A binder for this site must bring unlike kinds of chemistry together on one small surface. The target, an ArsR-type helix-turn-helix domain protein from Campylobacterota, displays positively charged lysine and arginine side chains close to nonpolar ones, and a group that suits one neighbour may be costly beside the next. The structures and binding outcomes described here all come from computation, and none has been measured.

The target sequence is: MLDMQAKIKIFKALGNETRFLIFKNVFTGGYTCSIDKKDPKVEVSAHATCVSTIAEHFEFSLPTISKHLKELREANIITMEKKGNKIYIEPNVEIVRELGGCFGTLADNFDKNRELFFGDVVVS

The starting design, a 68-residue minibinder, is: SGEIAKLVDELIDALDAGDIEGIQKALEKLLEEVPDEDLKEIIQDTIEVEDPEDKEIDAMLTVIILQQ

Backbone model:
Amino acid sequence: MLDMQAKIKIFKALGNETRFLIFKNVFTGGYTCSIDKKDPKVEVSAHATCVSTIAEHFEFSLPTISKHLKELREANIITMEKKGNKIYIEPNVEIVRELGGCFGTLADNFDKNRELFFGDVVVS
Amino acid sequence: SGEIAKLVDELIDALDAGDIEGIQKALEKLLEEVPDEDLKEIIQDTIEVEDPEDKEIDAMLTVIILQQ
């Protein structure tokens, strides 16, 4: 269950237009990054598809995109995991689903209180 | 440059070995060689990461950035 400080951290991370768009983009399927040594005889690496793809999409530098991804990880709304020479970047769906549930509960409680207030107070 | 490319290869070797000390040493050498201030900041931030798993991930991101 998300406490208030965890929620504030998430809102701070998403309170940047670029980070919000990157966050939504990660939900389209996540990303896999691979590292390998550059071969000077090969002009194109097919293995640098994740961060560079994000950077191209948003027209930002790779360092800028990397910093945004680290901010999202710090807020625990995406995950990054190393397996061998690969990084898997995925949304933290459980945290995002829990946050949505919190908003739903707030809305439901407001509607419930209006019903009780309207029905009880006005009639009497 | 060729020195930066050589140091990136050292960093990849350390990452492949899970050699945290090797990762740290390669990053410190890269910090001295890379002229761009944004790249220096990325390298310095990775040097300062205390959690070994996060350091490895951030070092891999640094490799991706430096190879572009």

In the starting model, the binder's fourth helix supplies most of the interface, with support from the first and third. Each candidate is made from the baseline, meaning the best design so far, and is compared with it.

The first candidate has tyrosine in place of Ile57, a fourth-helix residue that rests against the target's strand residues Met80 and Glu81. It is a much poorer predicted binder. The tyrosine lies against Met80 and Arg73, and the whole binder shifts. New salt bridges form elsewhere, but the binder's Asp58 loses its bridge to Arg73, suggesting that the larger ring cannot be housed without disturbing its neighbours.

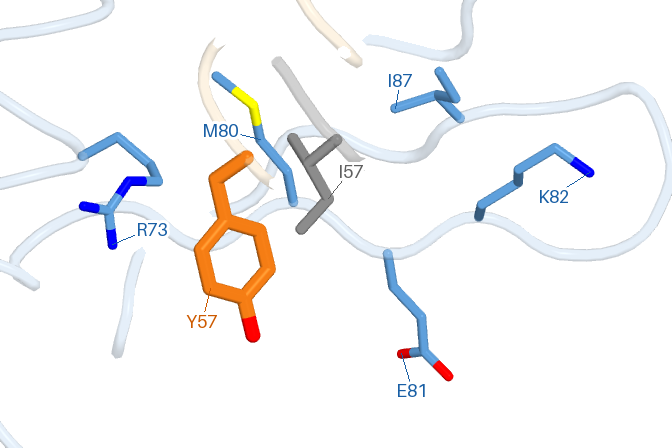
Tyrosine in place of Ile57, near the target's Arg73, Met80 and Glu81; in the close-ups, old side chains are gray, new ones orange and target residues blue. Here and below, any dashes link polar atoms that lie close in one sampled model; the text counts only contacts that most of the models share.

Next comes arginine in place of Asp58, which lies against the target's Lys70 and pairs with its Arg73. The result is a far poorer predicted binder, and no reliable bound arrangement emerges. A likely reason is that the change both removes an ion pair and sets a positive charge beside two others.

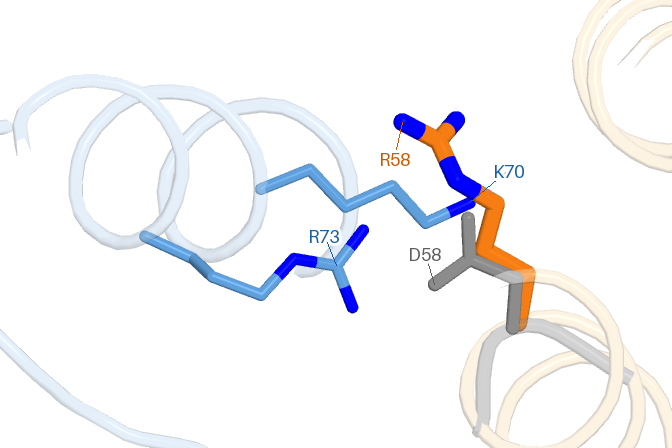
Arginine in place of Asp58, laid onto the baseline's pose beside the target's Lys70 and Arg73.

Valine in place of Ile57 is then combined with asparagine in place of Asp58, altering the contacts with the target's Met80 and Glu81 and with its Lys70 and Arg73. This too is a much poorer predicted binder, and its placement is uncertain. A shorter nonpolar side chain and a lost charge could each contribute.

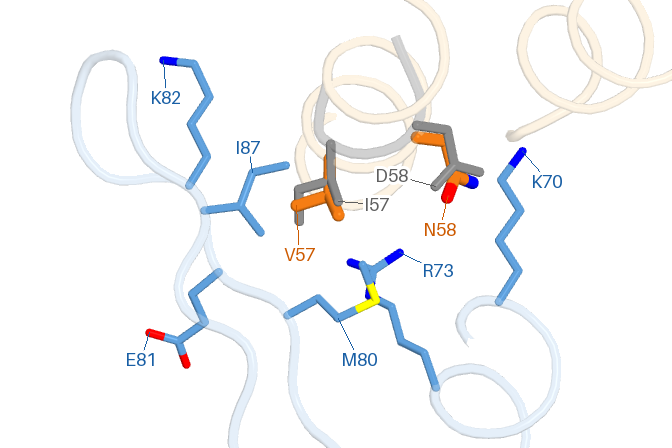
Valine in place of Ile57 and asparagine in place of Asp58, with the target's Lys70, Arg73, Met80 and Glu81.

Another candidate pairs asparagine in place of Asp58, the partner of Arg73, with glutamine in place of Glu56, which leans on the target's Lys82. The pair makes a far poorer predicted binder. Gln56 still meets Lys82 and Asn58 still meets Lys70, but the bridge to Arg73 passes to the binder's Asp54. Removing two negative charges opposite a basic surface probably weakens the attraction, although their separate costs are unknown.

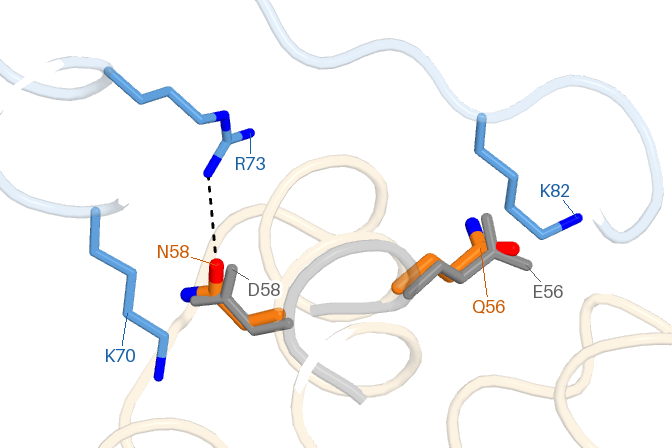
Glutamine in place of Glu56 and asparagine in place of Asp58, with the target's Lys70, Arg73 and Lys82.

Near the end of the fourth helix, arginine is tried in place of Gln67, which hydrogen-bonds to the backbone of Asp36 in a target loop. The candidate is a poorer predicted binder. Arginine keeps that bond, adds one to the backbone of Ile35 and lies against Ile35 and Pro40, while the binder's Ile12 and Ile57 lose touch with Ile35 and Glu81, respectively. These losses, or the added charge near a lysine-rich loop, may outweigh the gains.

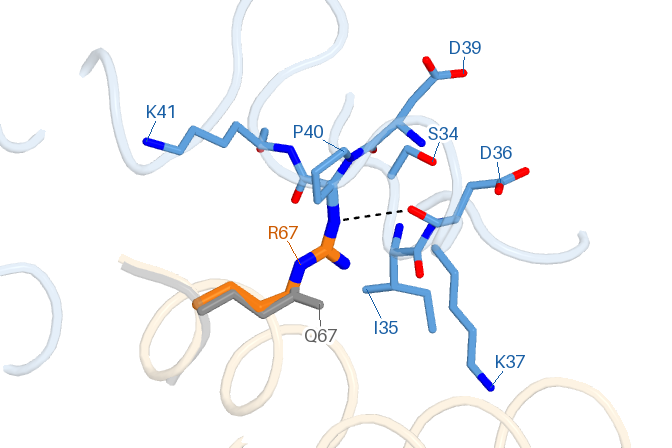
Arginine in place of Gln67, beside the target's Ile35, Asp36, Lys37 and Pro40.

Serine in place of Gln67, the residue bonded to Asp36, is next joined by tyrosine in place of Ile64, which sits against the target's Cys33 and Ile35. A much poorer predicted binder results, with no dependable pose. Serine may be too short to reach the loop and tyrosine too bulky to fit beside it, but this candidate cannot separate the two effects.

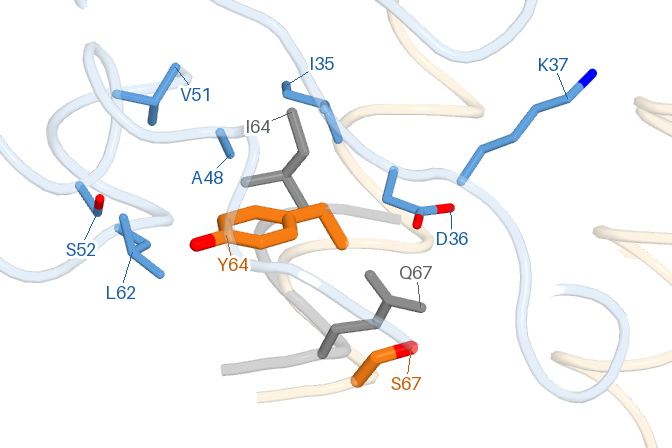
Tyrosine in place of Ile64 and serine in place of Gln67, with the target's Ile35, Asp36, Val51 and Ser52.

The following candidate carries leucine in place of Ile42, a third-helix residue touching the target's Pro63 and Lys67, and leucine in place of Gln68, which touches its Leu62 from the binder's tail. It is a far poorer predicted binder. The model settles on no trustworthy arrangement, so the contacts cannot explain why these modest changes cost so much.

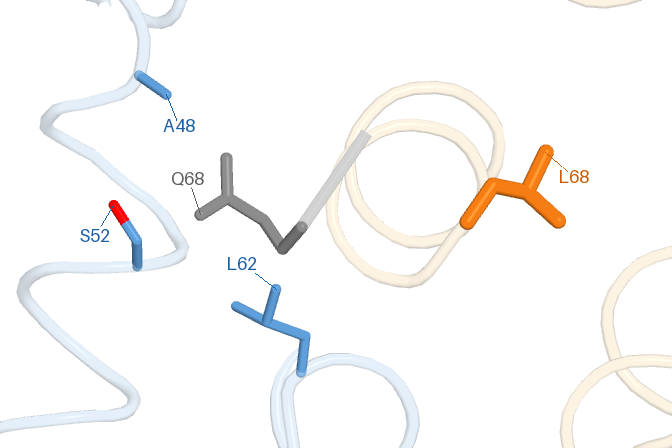
Leucine in place of Gln68, laid onto the baseline's pose near the target's Ala48, Ser52 and Leu62.

Glutamate in place of Leu61 is tested together with arginine in place of Gln67. The old leucine rests on the target's Ile87, and the glutamine bonds to the Asp36 backbone. Again the candidate is a much poorer predicted binder, and its pose is unresolved. Since Arg67 alone does less harm, the glutamate probably adds to the loss by pressing a charge against nonpolar surface.

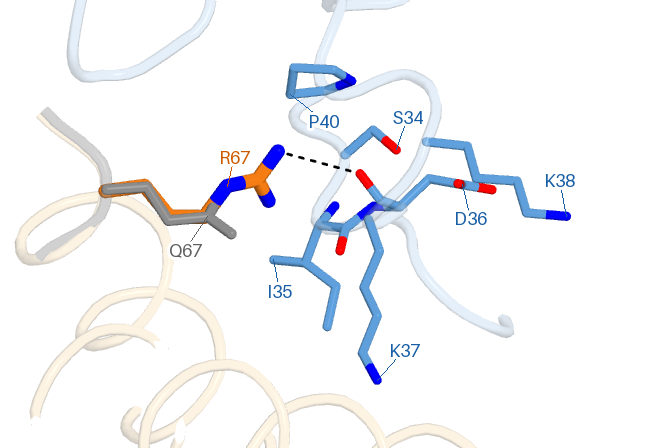
Arginine in place of Gln67, with the target's loop residues Ile35, Asp36, Lys37 and Pro40.

On the first helix, histidine is put in place of Asp13, which forms a salt bridge with the target's Lys37. This gives a poorer predicted binder. Histidine makes no lasting contact with the target, presumably because a largely neutral ring offers the lysine little attraction.

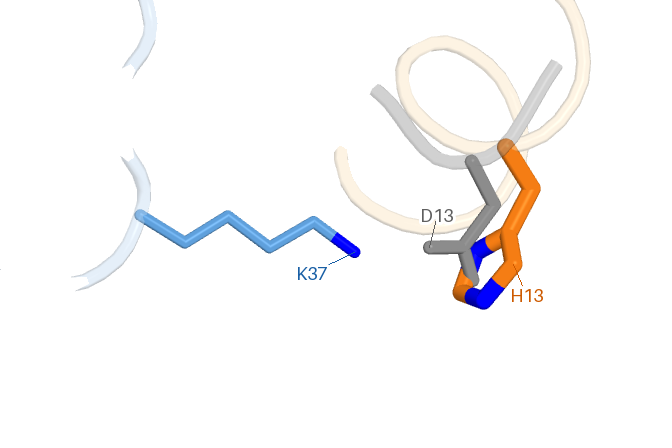
Histidine in place of Asp13, opposite the target's Lys37.

Leucine in place of Asp13 alters the same partner of Lys37, and it is likewise a poorer predicted binder. It also fails to engage the target. That two dissimilar side chains fare alike points to the missing negative charge as the common cause.

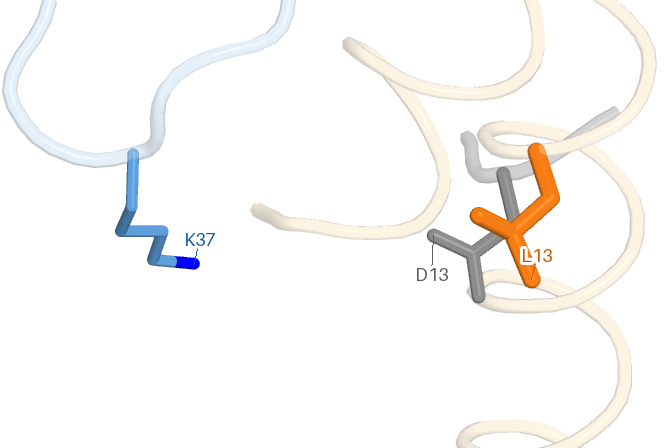
Leucine in place of Asp13, opposite the target's Lys37.

On the third helix, aspartate in place of Ile42 accompanies glutamate in place of Gln44. The isoleucine touches the target's Pro63 and Lys67, whereas the glutamine has no regular contact. This candidate is a better predicted binder, and both changes enter the baseline. Asp42 forms a salt bridge with Lys70, while Glu44 remains out of contact. Elsewhere, the binder's Asp38 meets Pro63 and its Asp54 pairs with Arg73. The new ion pairs offer a plausible explanation, but Glu44 also makes the binder more negative, and neither change is tested alone.

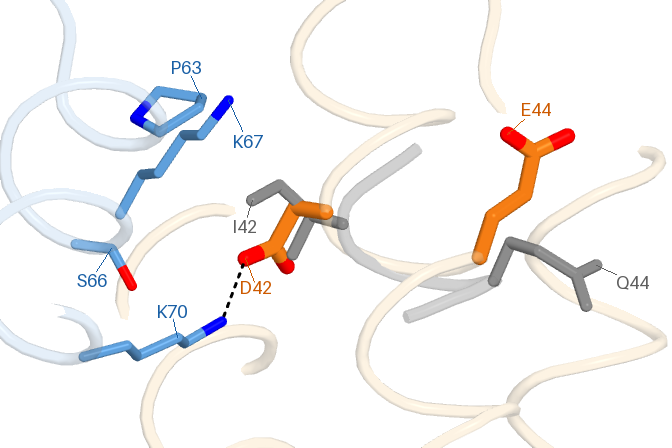
Aspartate in place of Ile42 and glutamate in place of Gln44, with the target's Pro63, Lys67 and Lys70.

The same helix then receives valine in place of Leu39, which only grazes the target's Pro63. The outcome is a better predicted binder, and Val39 is carried forward with Asp42 and Glu44. Valine brushes Pro63 just as lightly, so the contacts do not account for the gain.

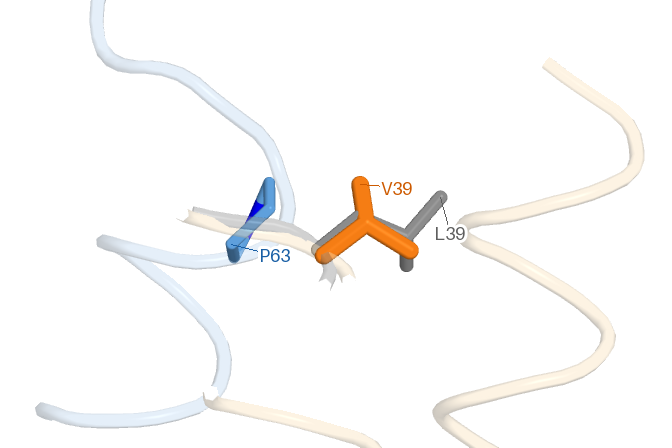
Valine in place of Leu39, near the target's Pro63.

Alanine in place of Met60 shortens a fourth-helix side chain that reaches the target's Ile35, Lys82, Asn85, Lys86 and Ile87. It is a comparable predicted binder, and the baseline keeps methionine. Alanine still touches both isoleucines. The binder's Leu15 now lies against Lys82 and hydrogen-bonds to it through the backbone, while Glu56 leaves Lys82 and Leu61 leaves Ile87. A small nonpolar residue appears sufficient, perhaps because the surrounding contacts readjust.

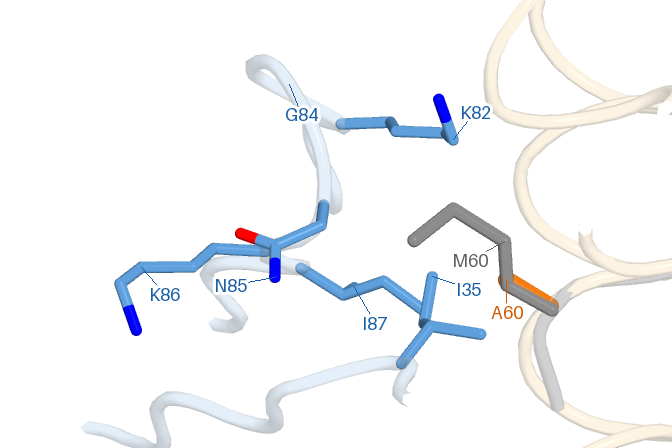
Alanine in place of Met60, with the target's Ile35, Lys82, Asn85 and Ile87.

Tyrosine in place of Ile64 is now examined alone, replacing the side chain that lies against the target's Cys33 and Ile35. It is a far poorer predicted binder. The ring turns to Val51 and Ser52 and hydrogen-bonds with the serine, including its backbone. Those bonds evidently do not repay the loss of the compact nonpolar fit, which may also help explain the earlier result with Tyr64 and Ser67.

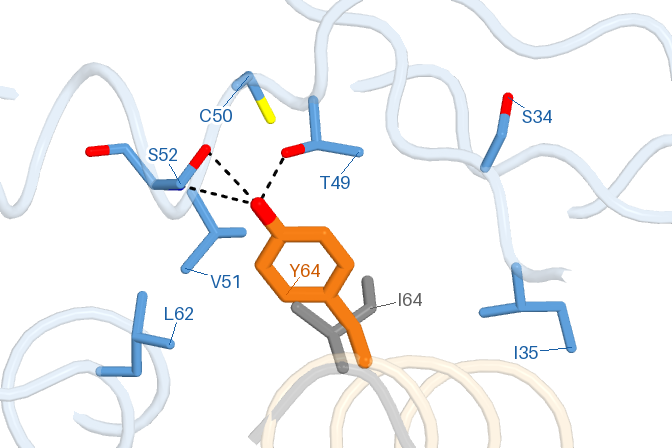
Tyrosine in place of Ile64, with the target's Ile35, Val51 and Ser52.

Glutamine in place of Met60 revisits the residue that spans the target's Ile35 and the hairpin from Lys82 to Ile87. This is a much poorer predicted binder. Glutamine retains most of methionine's partners, although the binder's Ile64 parts from Cys33, Glu56 from Lys82 and Asp9 from Lys37. Given that alanine is tolerated, the likely difficulty is polarity: an amide between two isoleucines gives up water with little in return.

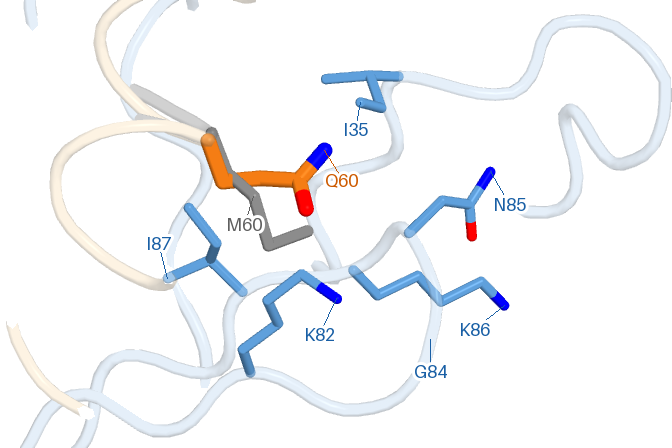
Glutamine in place of Met60, with the target's Ile35, Lys82, Asn85 and Ile87.

A further candidate combines tyrosine in place of Thr46, a third-helix residue only just in reach of the target's Lys70, with tryptophan in place of Glu56, the neighbour of its Lys82. It proves a far poorer predicted binder, with no convincing bound model. Crowding by either ring, or the lost negative charge, could be responsible.

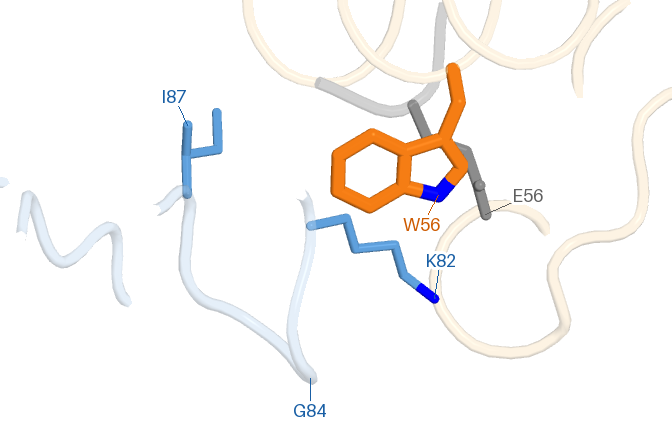
Tryptophan in place of Glu56, with the target's Lys82, Gly84 and Ile87.

The best design overall thus has valine in place of Leu39, aspartate in place of Ile42 and glutamate in place of Gln44. It is a far better predicted binder than the starting design, and its interface is modelled with confidence.

Its sequence is: SGEIAKLVDELIDALDAGDIEGIQKALEKLLEEVPDEDVKEDIEDTIEVEDPEDKEIDAMLTVIILQQ

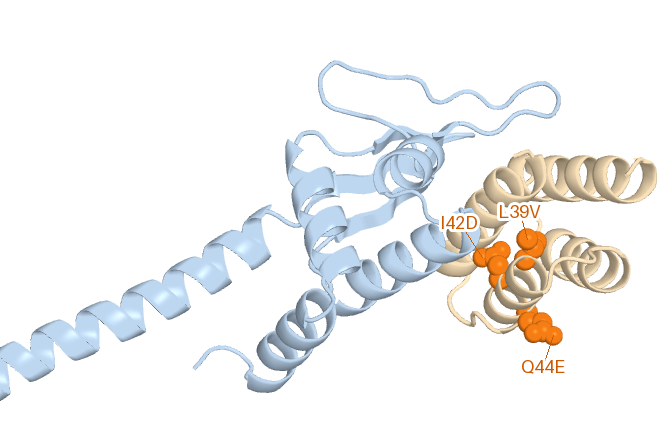
The whole final complex, with the target pale blue, the binder pale orange and the side chains that differ from the start as orange spheres.

For this target, the predictions favor a nonpolar helical face flanked by acids. On the binder, Ile57 covers the target's Met80, Leu61 its Ile87, Ile64 its Cys33 and Ile35, and Ile65 its Leu62 and Pro63, although position 65 is never varied. Position 60 accepts methionine or alanine. Around this face, carboxylates meet the target's positive charges: Asp13 pairs with Lys37, Glu41 with Lys67, Asp42 with Lys70, and Asp54 and Asp58 with Arg73. Single changes support the need for an acid at positions 13 and 58. Glutamine is preferred to arginine at position 67, and valine to leucine at 39.

The predictions disfavor tyrosine at positions 57 and 64, a polar amide at 60, probably a charge at 61, and the removal or reversal of negative charges facing the basic residues. Added hydrogen bonds are no assurance of stronger predicted binding when they come at the expense of the existing fit.